Engineer: The target is a DNA-binding HxlR family transcriptional regulator from Pseudomonadota: MPTNSHSVLHCQGEHDHAAQTSCSLGKVIDRLADKWAIMAIAQLSDGSLRFNELMRRLPGVSHRMLTLTVRALERDGIVLRTASHSGPAKVDYTLTELGISLLGPLGHLARWADARQDDIVAARASYDQAETARKETQARQHRL

The starting binder is a nanobody, numbered sequentially along its chain: EVQLVESGGGLVQAGGSLRLSCVASGITLGDGLNAWYRQPPGNERDWVATINKRDELYADSVKGRFTVSRDNAKNTLYLQMNSLEPEDTATYYCWDYRNDIWGQGTLVTVSS

Here is the predicted structure of the unmutated complex.
């Protein structure tokens, strides 16, 4: 076990080497690592949507990917699939109580990302410039 | 200043009704996501109801008894609570998702 048990992001109480996959934080990350899961939850924060309405609000998602995403969200109890009154075989997707409870933590992360995006862009540019300089130095050293 | 202020709590007998209000200042509620939560004495805060652009959603324990609504002219969120039970005794809080702000709460006590 790691000696730094004070980290809130560090999984404790799970033994062996796969801490991410064996703790509650790791399991949540596995479910939400798919960007379509996060984006679907965000779209459903405005209320229920049918599949095609949800797909239109998620540019770039394929029908197959969204199908897998909503099934996983339903399996985890984040989304509820209910029958619609608007014609045969139509269903709505709605956030459950568990799904709504995720909006707070996701909102905090989203606000952080929005506030710090210029810093991230600047750091990436600085890294890329340093990488270019390193490769040029290596090339000069090989000429000798 | 941005704030949410709850009111309308009090002491009521089982079977009675109360209407809670949550007045927003410094923000506009509009058709955004707002919710009511409650914290029973000595317990954690539980979700009660949510209103957003298209839907009103309720915890199973309050379905059919509570109604969430919003009056945008008054910039106010409401919770109509009917057929109150002693288990509904809690401090009730309103929440605005967009700004991530909470009210300070209003106490509801349901006597048997």
């Amino acid at each position: 076990m790691p000696t730094n048990s004070h980290s809130v992001l560090h999984c404790q109480g799970e033994h062996d080497h796969a801490a991410q996959t064996s703790c509650s934080l790791g399991k949540v990350i596995d479910r939400l690592a798919d960007k379509w899961a996060i984006m679907a939850i965000a779209q459903l924060s405005d209320g229920s949507l049918r599949f095609n309405e949800l797909m239109r609000r998620l540019p770039g998602v394929s029908h197959r990917m969204l199908t897998l995403t909503v099934r996983a969200l339903e399996r985890d109890g984040i989304v509820l699939r209910t029958a619609s009154h608007s014609g045969p075989a139509k269903v709505d997707y709605t956030l459950t109580e568990l799904g709504i409870s995720l909006l707070g933590p996701l909102g905090h992360l989203a606000r952080w990302a929005d506030a710090r995006q210029d810093d991230i862009v600047a750091a990436r540019a600085s890294y890329d410039q340093a990488e270019t300089a390193r490769k040029e130095t290596q090339a000069r050293q090989h000429r000798l | 200043e941005v704030q949410l202020v709850e009111s309308g709590g009090g002491l009521v007998q089982a079977g009675g009704s109360l209407r809670l209000s949550c007045v927003a200042s410094g923000i506009t509620l509009g058709d955004g996501l707002n919710a009511w939560y409650r914290q029973p004495p000595g317990n954690e805060r539980d979700w009660v109801a949510t209103i957003n652009k298209r839907d009103e959603l309720y915890a199973d324990s309050v379905k059919g008894r509570f109604t969430v609504s919003r009056d945008n002219a008054k910039n106010t969120l409401y919770l109509q609570m009917n057929s109150l039970e002693p288990e509904d005794t809690a401090t009730y809080y309103c929440w605005d998702y967009r700004n991530d702000i909470w009210g300070q709460g209003t106490l509801v006590t349901v006597s048997s």

Where does it sit?

Analyst: Every structure and binding outcome here is a computed prediction, with nothing measured. The nanobody's CDR2 lies against target residues S45 to L49, where a helix runs into a loop, and also reaches a strand at T94. CDR3 meets the target helix that carries I100, L103, G104, H108 and R111. Binder L33 in CDR1 touches target S45, and framework W47 rests on target E97 and I100.

Engineer: Binder L57, in CDR2, packs against target T94. What does L57M do?

Analyst: Predicted binding is about the same, so the starting design remains the current lead. Methionine keeps the T94 contact and also reaches target I100, with no evident benefit.

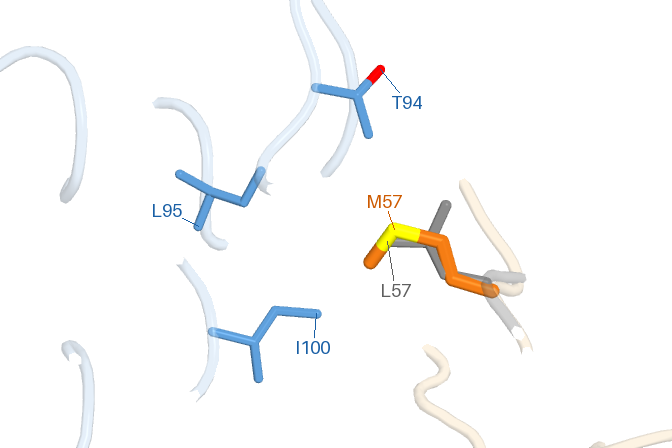
L57M near target T94, L95 and I100, with the old side chain gray, the new one orange and target residues blue. Only one of the repeated predictions is pictured each time, with dashes for its possible hydrogen bonds; the discussion ignores those that don't recur across predictions.

Engineer: In CDR3, Y97 lies on target L103, and N99 has no steady contact. How about Y97Q+N99Q?

Analyst: The predicted effect is positive, and this variant becomes the current lead. Q97 still packs on L103 and adds a hydrogen bond to its backbone, while Q99 grazes target R111. Binder W47 loses target I100, binder W95 loses target G104, and binder D100 loses its salt bridge to R111. The new hydrogen bond may outweigh those losses, but neither mutation can be credited alone.

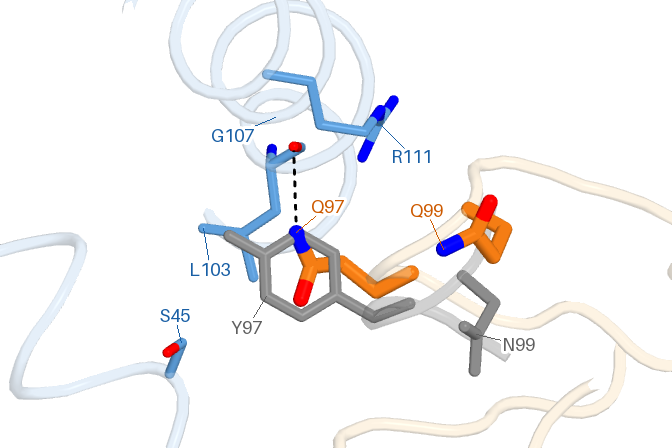
Y97Q+N99Q near target S45, L103, G107 and R111.

Engineer: Binder L33 now touches target S45 and I100, and Q97 has that bond to L103. What happens with L33K+Q97L?

Analyst: It is predicted to bind far worse, with no reliable placement on the target, so there are no new contacts to read. Lysine brings a charge to a partly hydrophobic patch, and leucine cannot make glutamine's side-chain hydrogen bond. Either could be responsible.

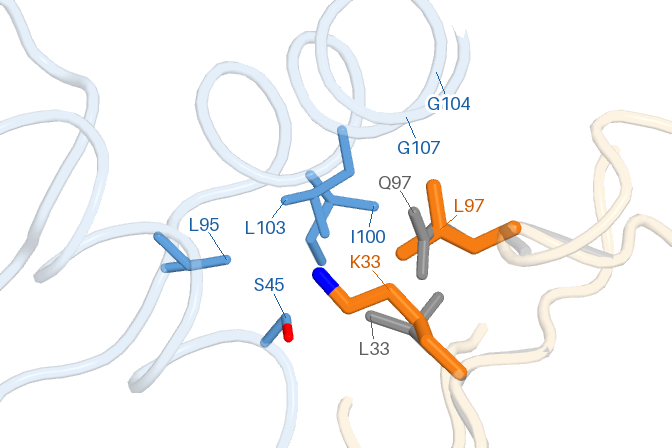
L33K+Q97L overlaid on the lead's pose, near target S45, I100 and L103.

Engineer: In CDR2, T50 packs on target I100, while N52 touches target S45 and D46 and hydrogen-bonds to the S45 backbone. And if they change along with Q97, in T50Y+N52W+Q97F?

Analyst: The predicted effect is strongly negative, and the complex is uncertain. Large rings replace three polar side chains, so crowding and lost hydrogen bonds are both plausible causes.

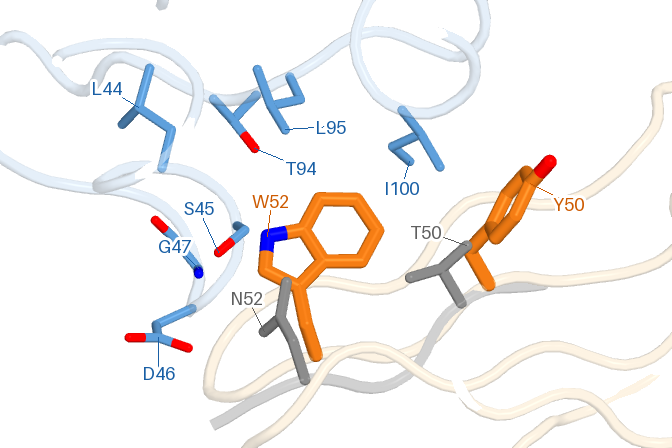
N52W and T50Y near target S45, D46 and I100.

Engineer: Binder D100, in CDR3, packs against target H108 and hydrogen-bonds to it. What about D100H?

Analyst: That one mutation is predicted to bind far worse, leaving no dependable pose. Aspartate offers a compact, negatively charged hydrogen-bond acceptor beside target H108 and R111. The bulkier, largely neutral histidine probably cannot fill that role.

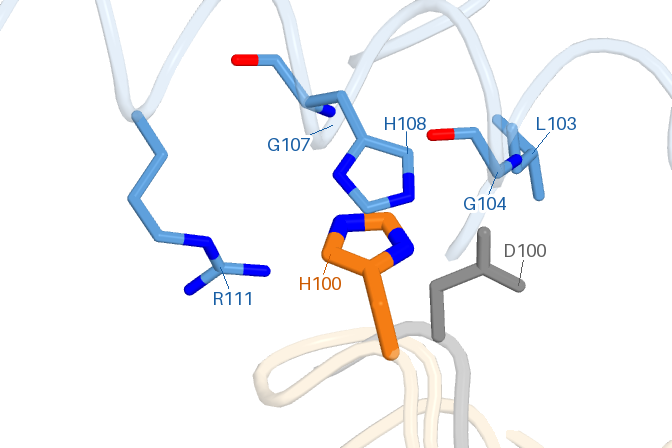
D100H near target H108 and R111.

Engineer: T50 and CDR3's W95 both contact target I100, and L57 contacts target T94. How does T50I+L57F+W95F fare?

Analyst: Far worse in the prediction, with no convincing docking. Hydrophobic side chains might seem to suit I100, but shape or the threonine hydroxyl may matter more. The three effects cannot be separated.

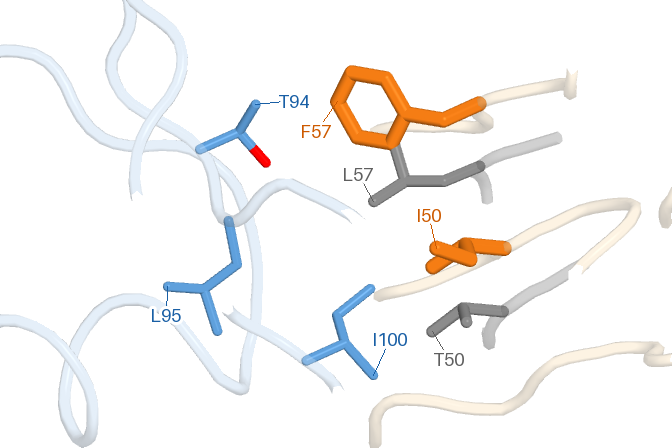
L57F and T50I near target T94, L95 and I100.

Engineer: Back at binder L33, against target S45 and I100, what does L33V do?

Analyst: It is predicted to bind better, and it becomes the current lead. Valine keeps S45 and exchanges the I100 contact for one with target L103. A shorter side chain that is still hydrophobic seems to fit more comfortably between the two target helices.

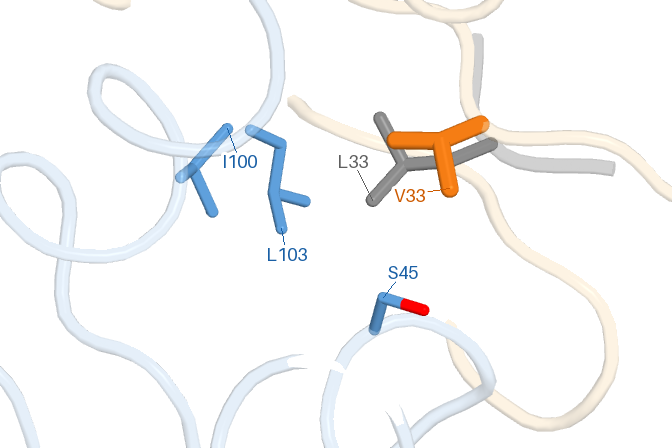
L33V near target S45, I100 and L103.

Engineer: Binder K53, in CDR2, packs on target D46, and their backbones share a hydrogen bond. What follows from K53R?

Analyst: The predicted effect is negative, so lysine stays. Arginine retains both interactions but brings its positive charge close to target R57. Repulsion may contribute to this particular loss.

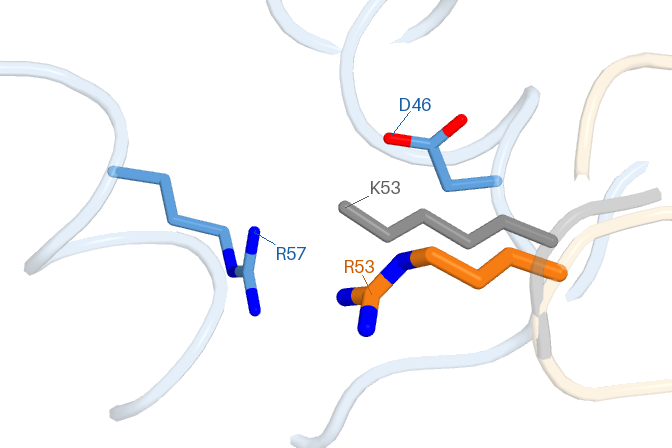
K53R near target D46 and R57.

Engineer: Take K53 again, along with Q99, which only brushes target H108 and R111. What about K53N+Q99W?

Analyst: Predicted binding is far worse, and no pose can be trusted. Asparagine removes the long, positive side chain beside acidic D46, while tryptophan adds bulk at the edge of the interface. The loss could come from either.

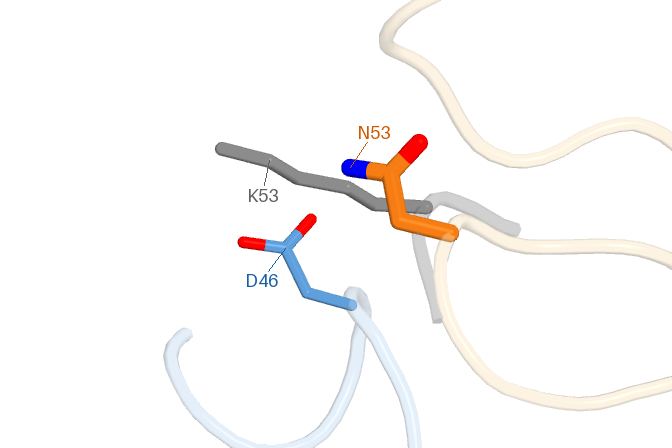
K53N beside target D46.

Engineer: Binder R54 in CDR2 packs on target D46, G47 and L49 and hydrogen-bonds to the backbone at Q43, D46 and G47, though it lies near the like-charged R57. With T50 still on target I100, what does T50S+R54H do?

Analyst: There is a large negative predicted effect, with no well-defined complex. Histidine lacks arginine's reach and its array of hydrogen-bond donors, and serine lacks a methyl group that may pack on I100. Any relief from repulsion seems insufficient to compensate.

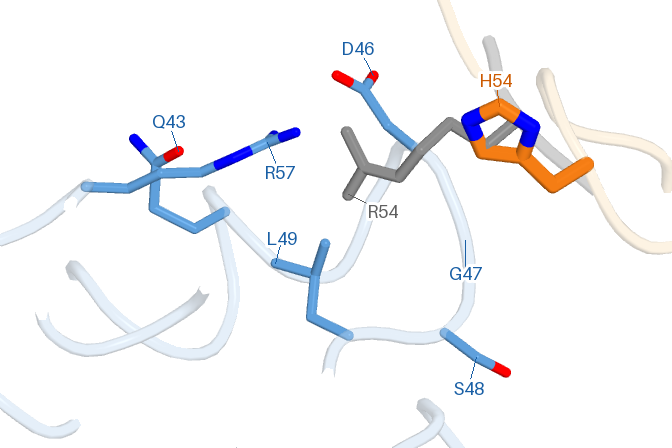
R54H near target Q43, D46, G47, L49 and R57.

Engineer: What about K53H alone, at the contact with target D46?

Analyst: It is predicted to bind far worse, and its placement is unreliable. Histidine is mostly neutral, so repulsion from target R57 cannot be the general explanation at this position. Lysine's combination of a slim, flexible chain and a positive charge may be what suits D46.

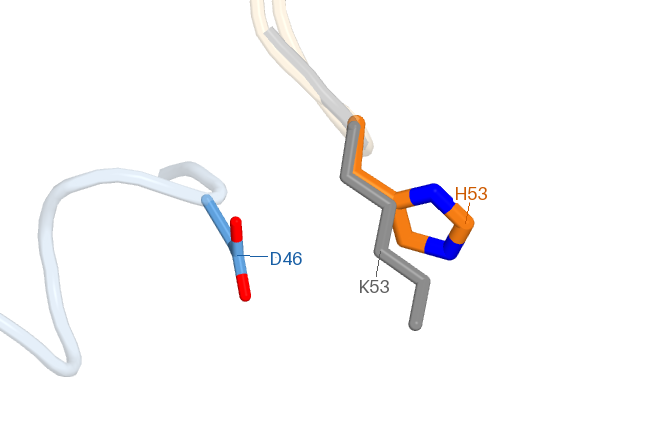
K53H beside target D46.

Engineer: T50 contacts target I100, R54 holds the target loop, and W95 now only skims target I100, L103 and G104. How does T50I+R54F+W95Y compare?

Analyst: It is predicted to bind far worse than the current lead, without a credible pose. Phenylalanine's side chain cannot hydrogen-bond to the loop's backbone, which is one possible cause among the three mutations.

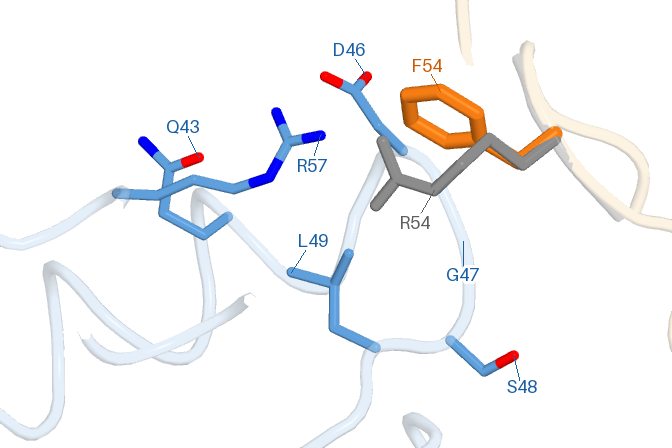
R54F overlaid on the lead's pose, near target Q43, D46, G47 and L49.

Engineer: Binder D31, in CDR1, has no steady contact with the target. What does D31N do?

Analyst: The predicted effect is neutral, and the current lead is unchanged. Asparagine makes no steady contact either, so the charge here appears to matter little.

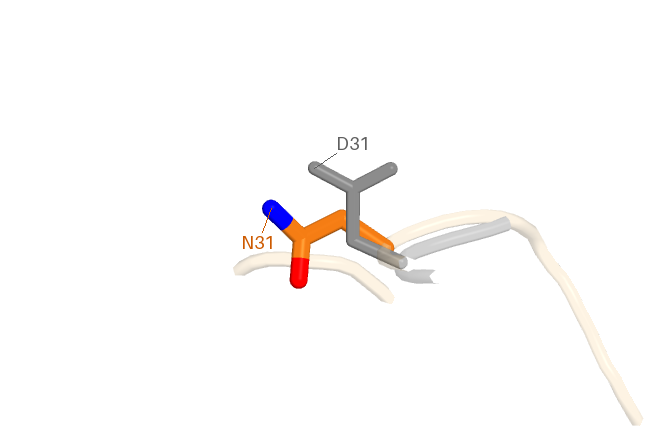
D31N, with no target residue close enough to be drawn.

Engineer: Consider T50 on target I100, R54 on the target loop, and Q99 lightly against target H108 and R111. What happens with T50P+R54P+Q99R?

Analyst: The predicted effect is heavily negative, and the binder finds no clear position. Prolines restrict the backbone and remove its NH donors, which could distort CDR2. Arginine at 99 might also be repelled by target R111.

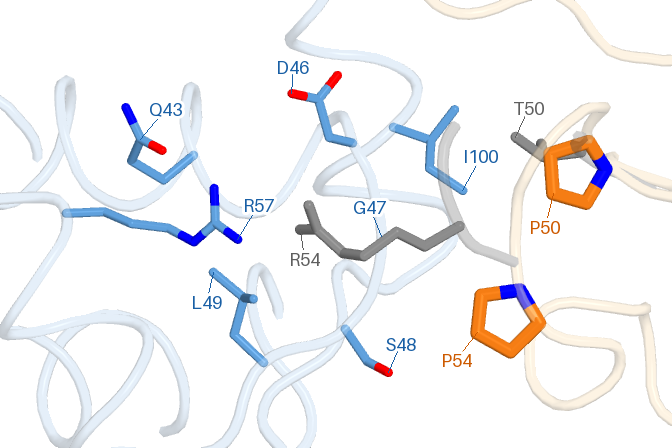
R54P and T50P overlaid on the lead's pose, near target D46, G47, L49 and I100.

Engineer: D31 is still clear of the target, W95 skims target I100, L103 and G104, and CDR3's R98 has a backbone hydrogen bond to target R111. What about D31N+W95G+R98I?

Analyst: This variant is predicted to bind far better, and it takes over as the current lead. I98 keeps the bond to R111 and adds packing on L103. G95 has no steady contact, and N31 just brushes target D46. Binder Q97 now packs on I100 and trades its bond to the L103 backbone for a backbone-to-backbone bond with G104.

Removing the tryptophan may let CDR3 settle against the helix, while isoleucine supplies a hydrophobic partner for L103 and removes a positive charge near R111. Since D31N alone is neutral, the CDR3 pair is the likelier source of the gain, though their shares are unknown.

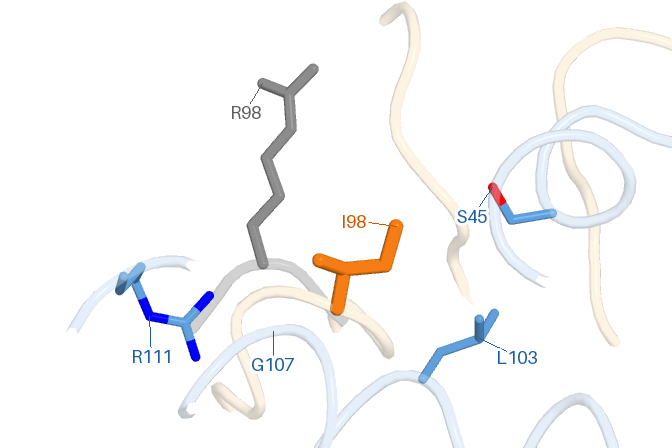
R98I near target S45, L103, G107 and R111.

Engineer: V33 packs on target S45 and L103, T50 on target I100, and K53 has its packing and backbone bond with target D46. How does V33T+T50W+K53N do?

Analyst: The predicted effect is strongly negative, so it is not carried forward. T33 keeps S45 but loses L103, and W50 still touches I100. N53 packs on D46 and hydrogen-bonds to it, but the backbone pairing is gone. Binder N52 no longer packs on S45, and binder L57 loses T94, although Q99 gains a hydrogen bond to R111. The bulky tryptophan may displace CDR2, but the other two mutations could contribute as well.

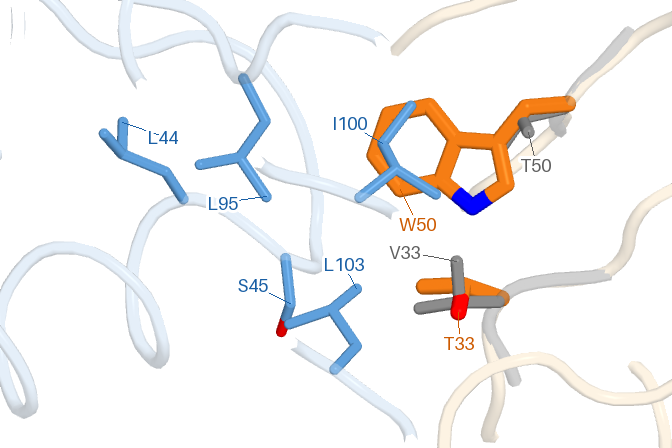
T50W and V33T near target S45, I100 and L103.

Engineer: Which design is best overall?

Analyst: The one carrying D31N+L33V+W95G+Y97Q+R98I+N99Q, which is predicted to bind far better than the start and has a confidently modelled interface: EVQLVESGGGLVQAGGSLRLSCVASGITLGNGVNAWYRQPPGNERDWVATINKRDELYADSVKGRFTVSRDNAKNTLYLQMNSLEPEDTATYYCGDQIQDIWGQGTLVTVSS

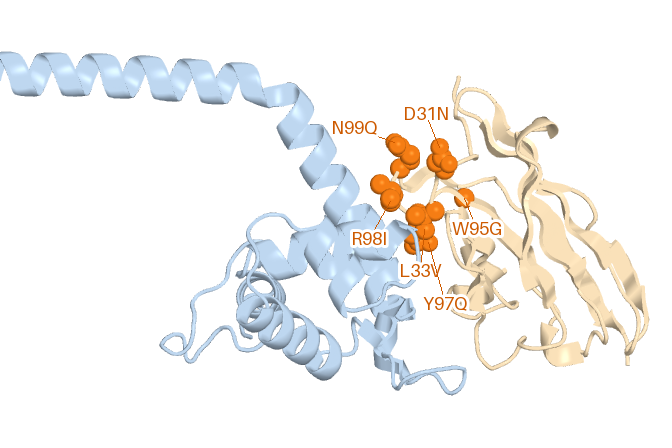
The final complex, with the target pale blue, the binder pale orange and side chains that differ from the start as orange spheres.

Engineer: So what does this target want from a binder?

Analyst: Against target S45 to L49, the predictions favor the original CDR2, which bonds extensively to the target's backbone. That means polar N52 and D55, lysine at 53 and a long hydrogen-bond donor in R54. Nearby, modestly sized T50 packs on target I100, and binder position 57 accepts leucine or methionine against target T94.

Around target L103, they favor branched hydrophobic side chains at binder 33 and 98, with glutamine at 97 and glycine at 95, though only the gain from V33 is isolated. Binder D100 supplies a small acidic partner for target H108.

They disfavor histidine at binder 100 and arginine or histidine at 53. Variants that replace T50 or R54, or put lysine or threonine at 33, are also predicted to bind far worse, but always alongside other mutations, so those warnings are less certain.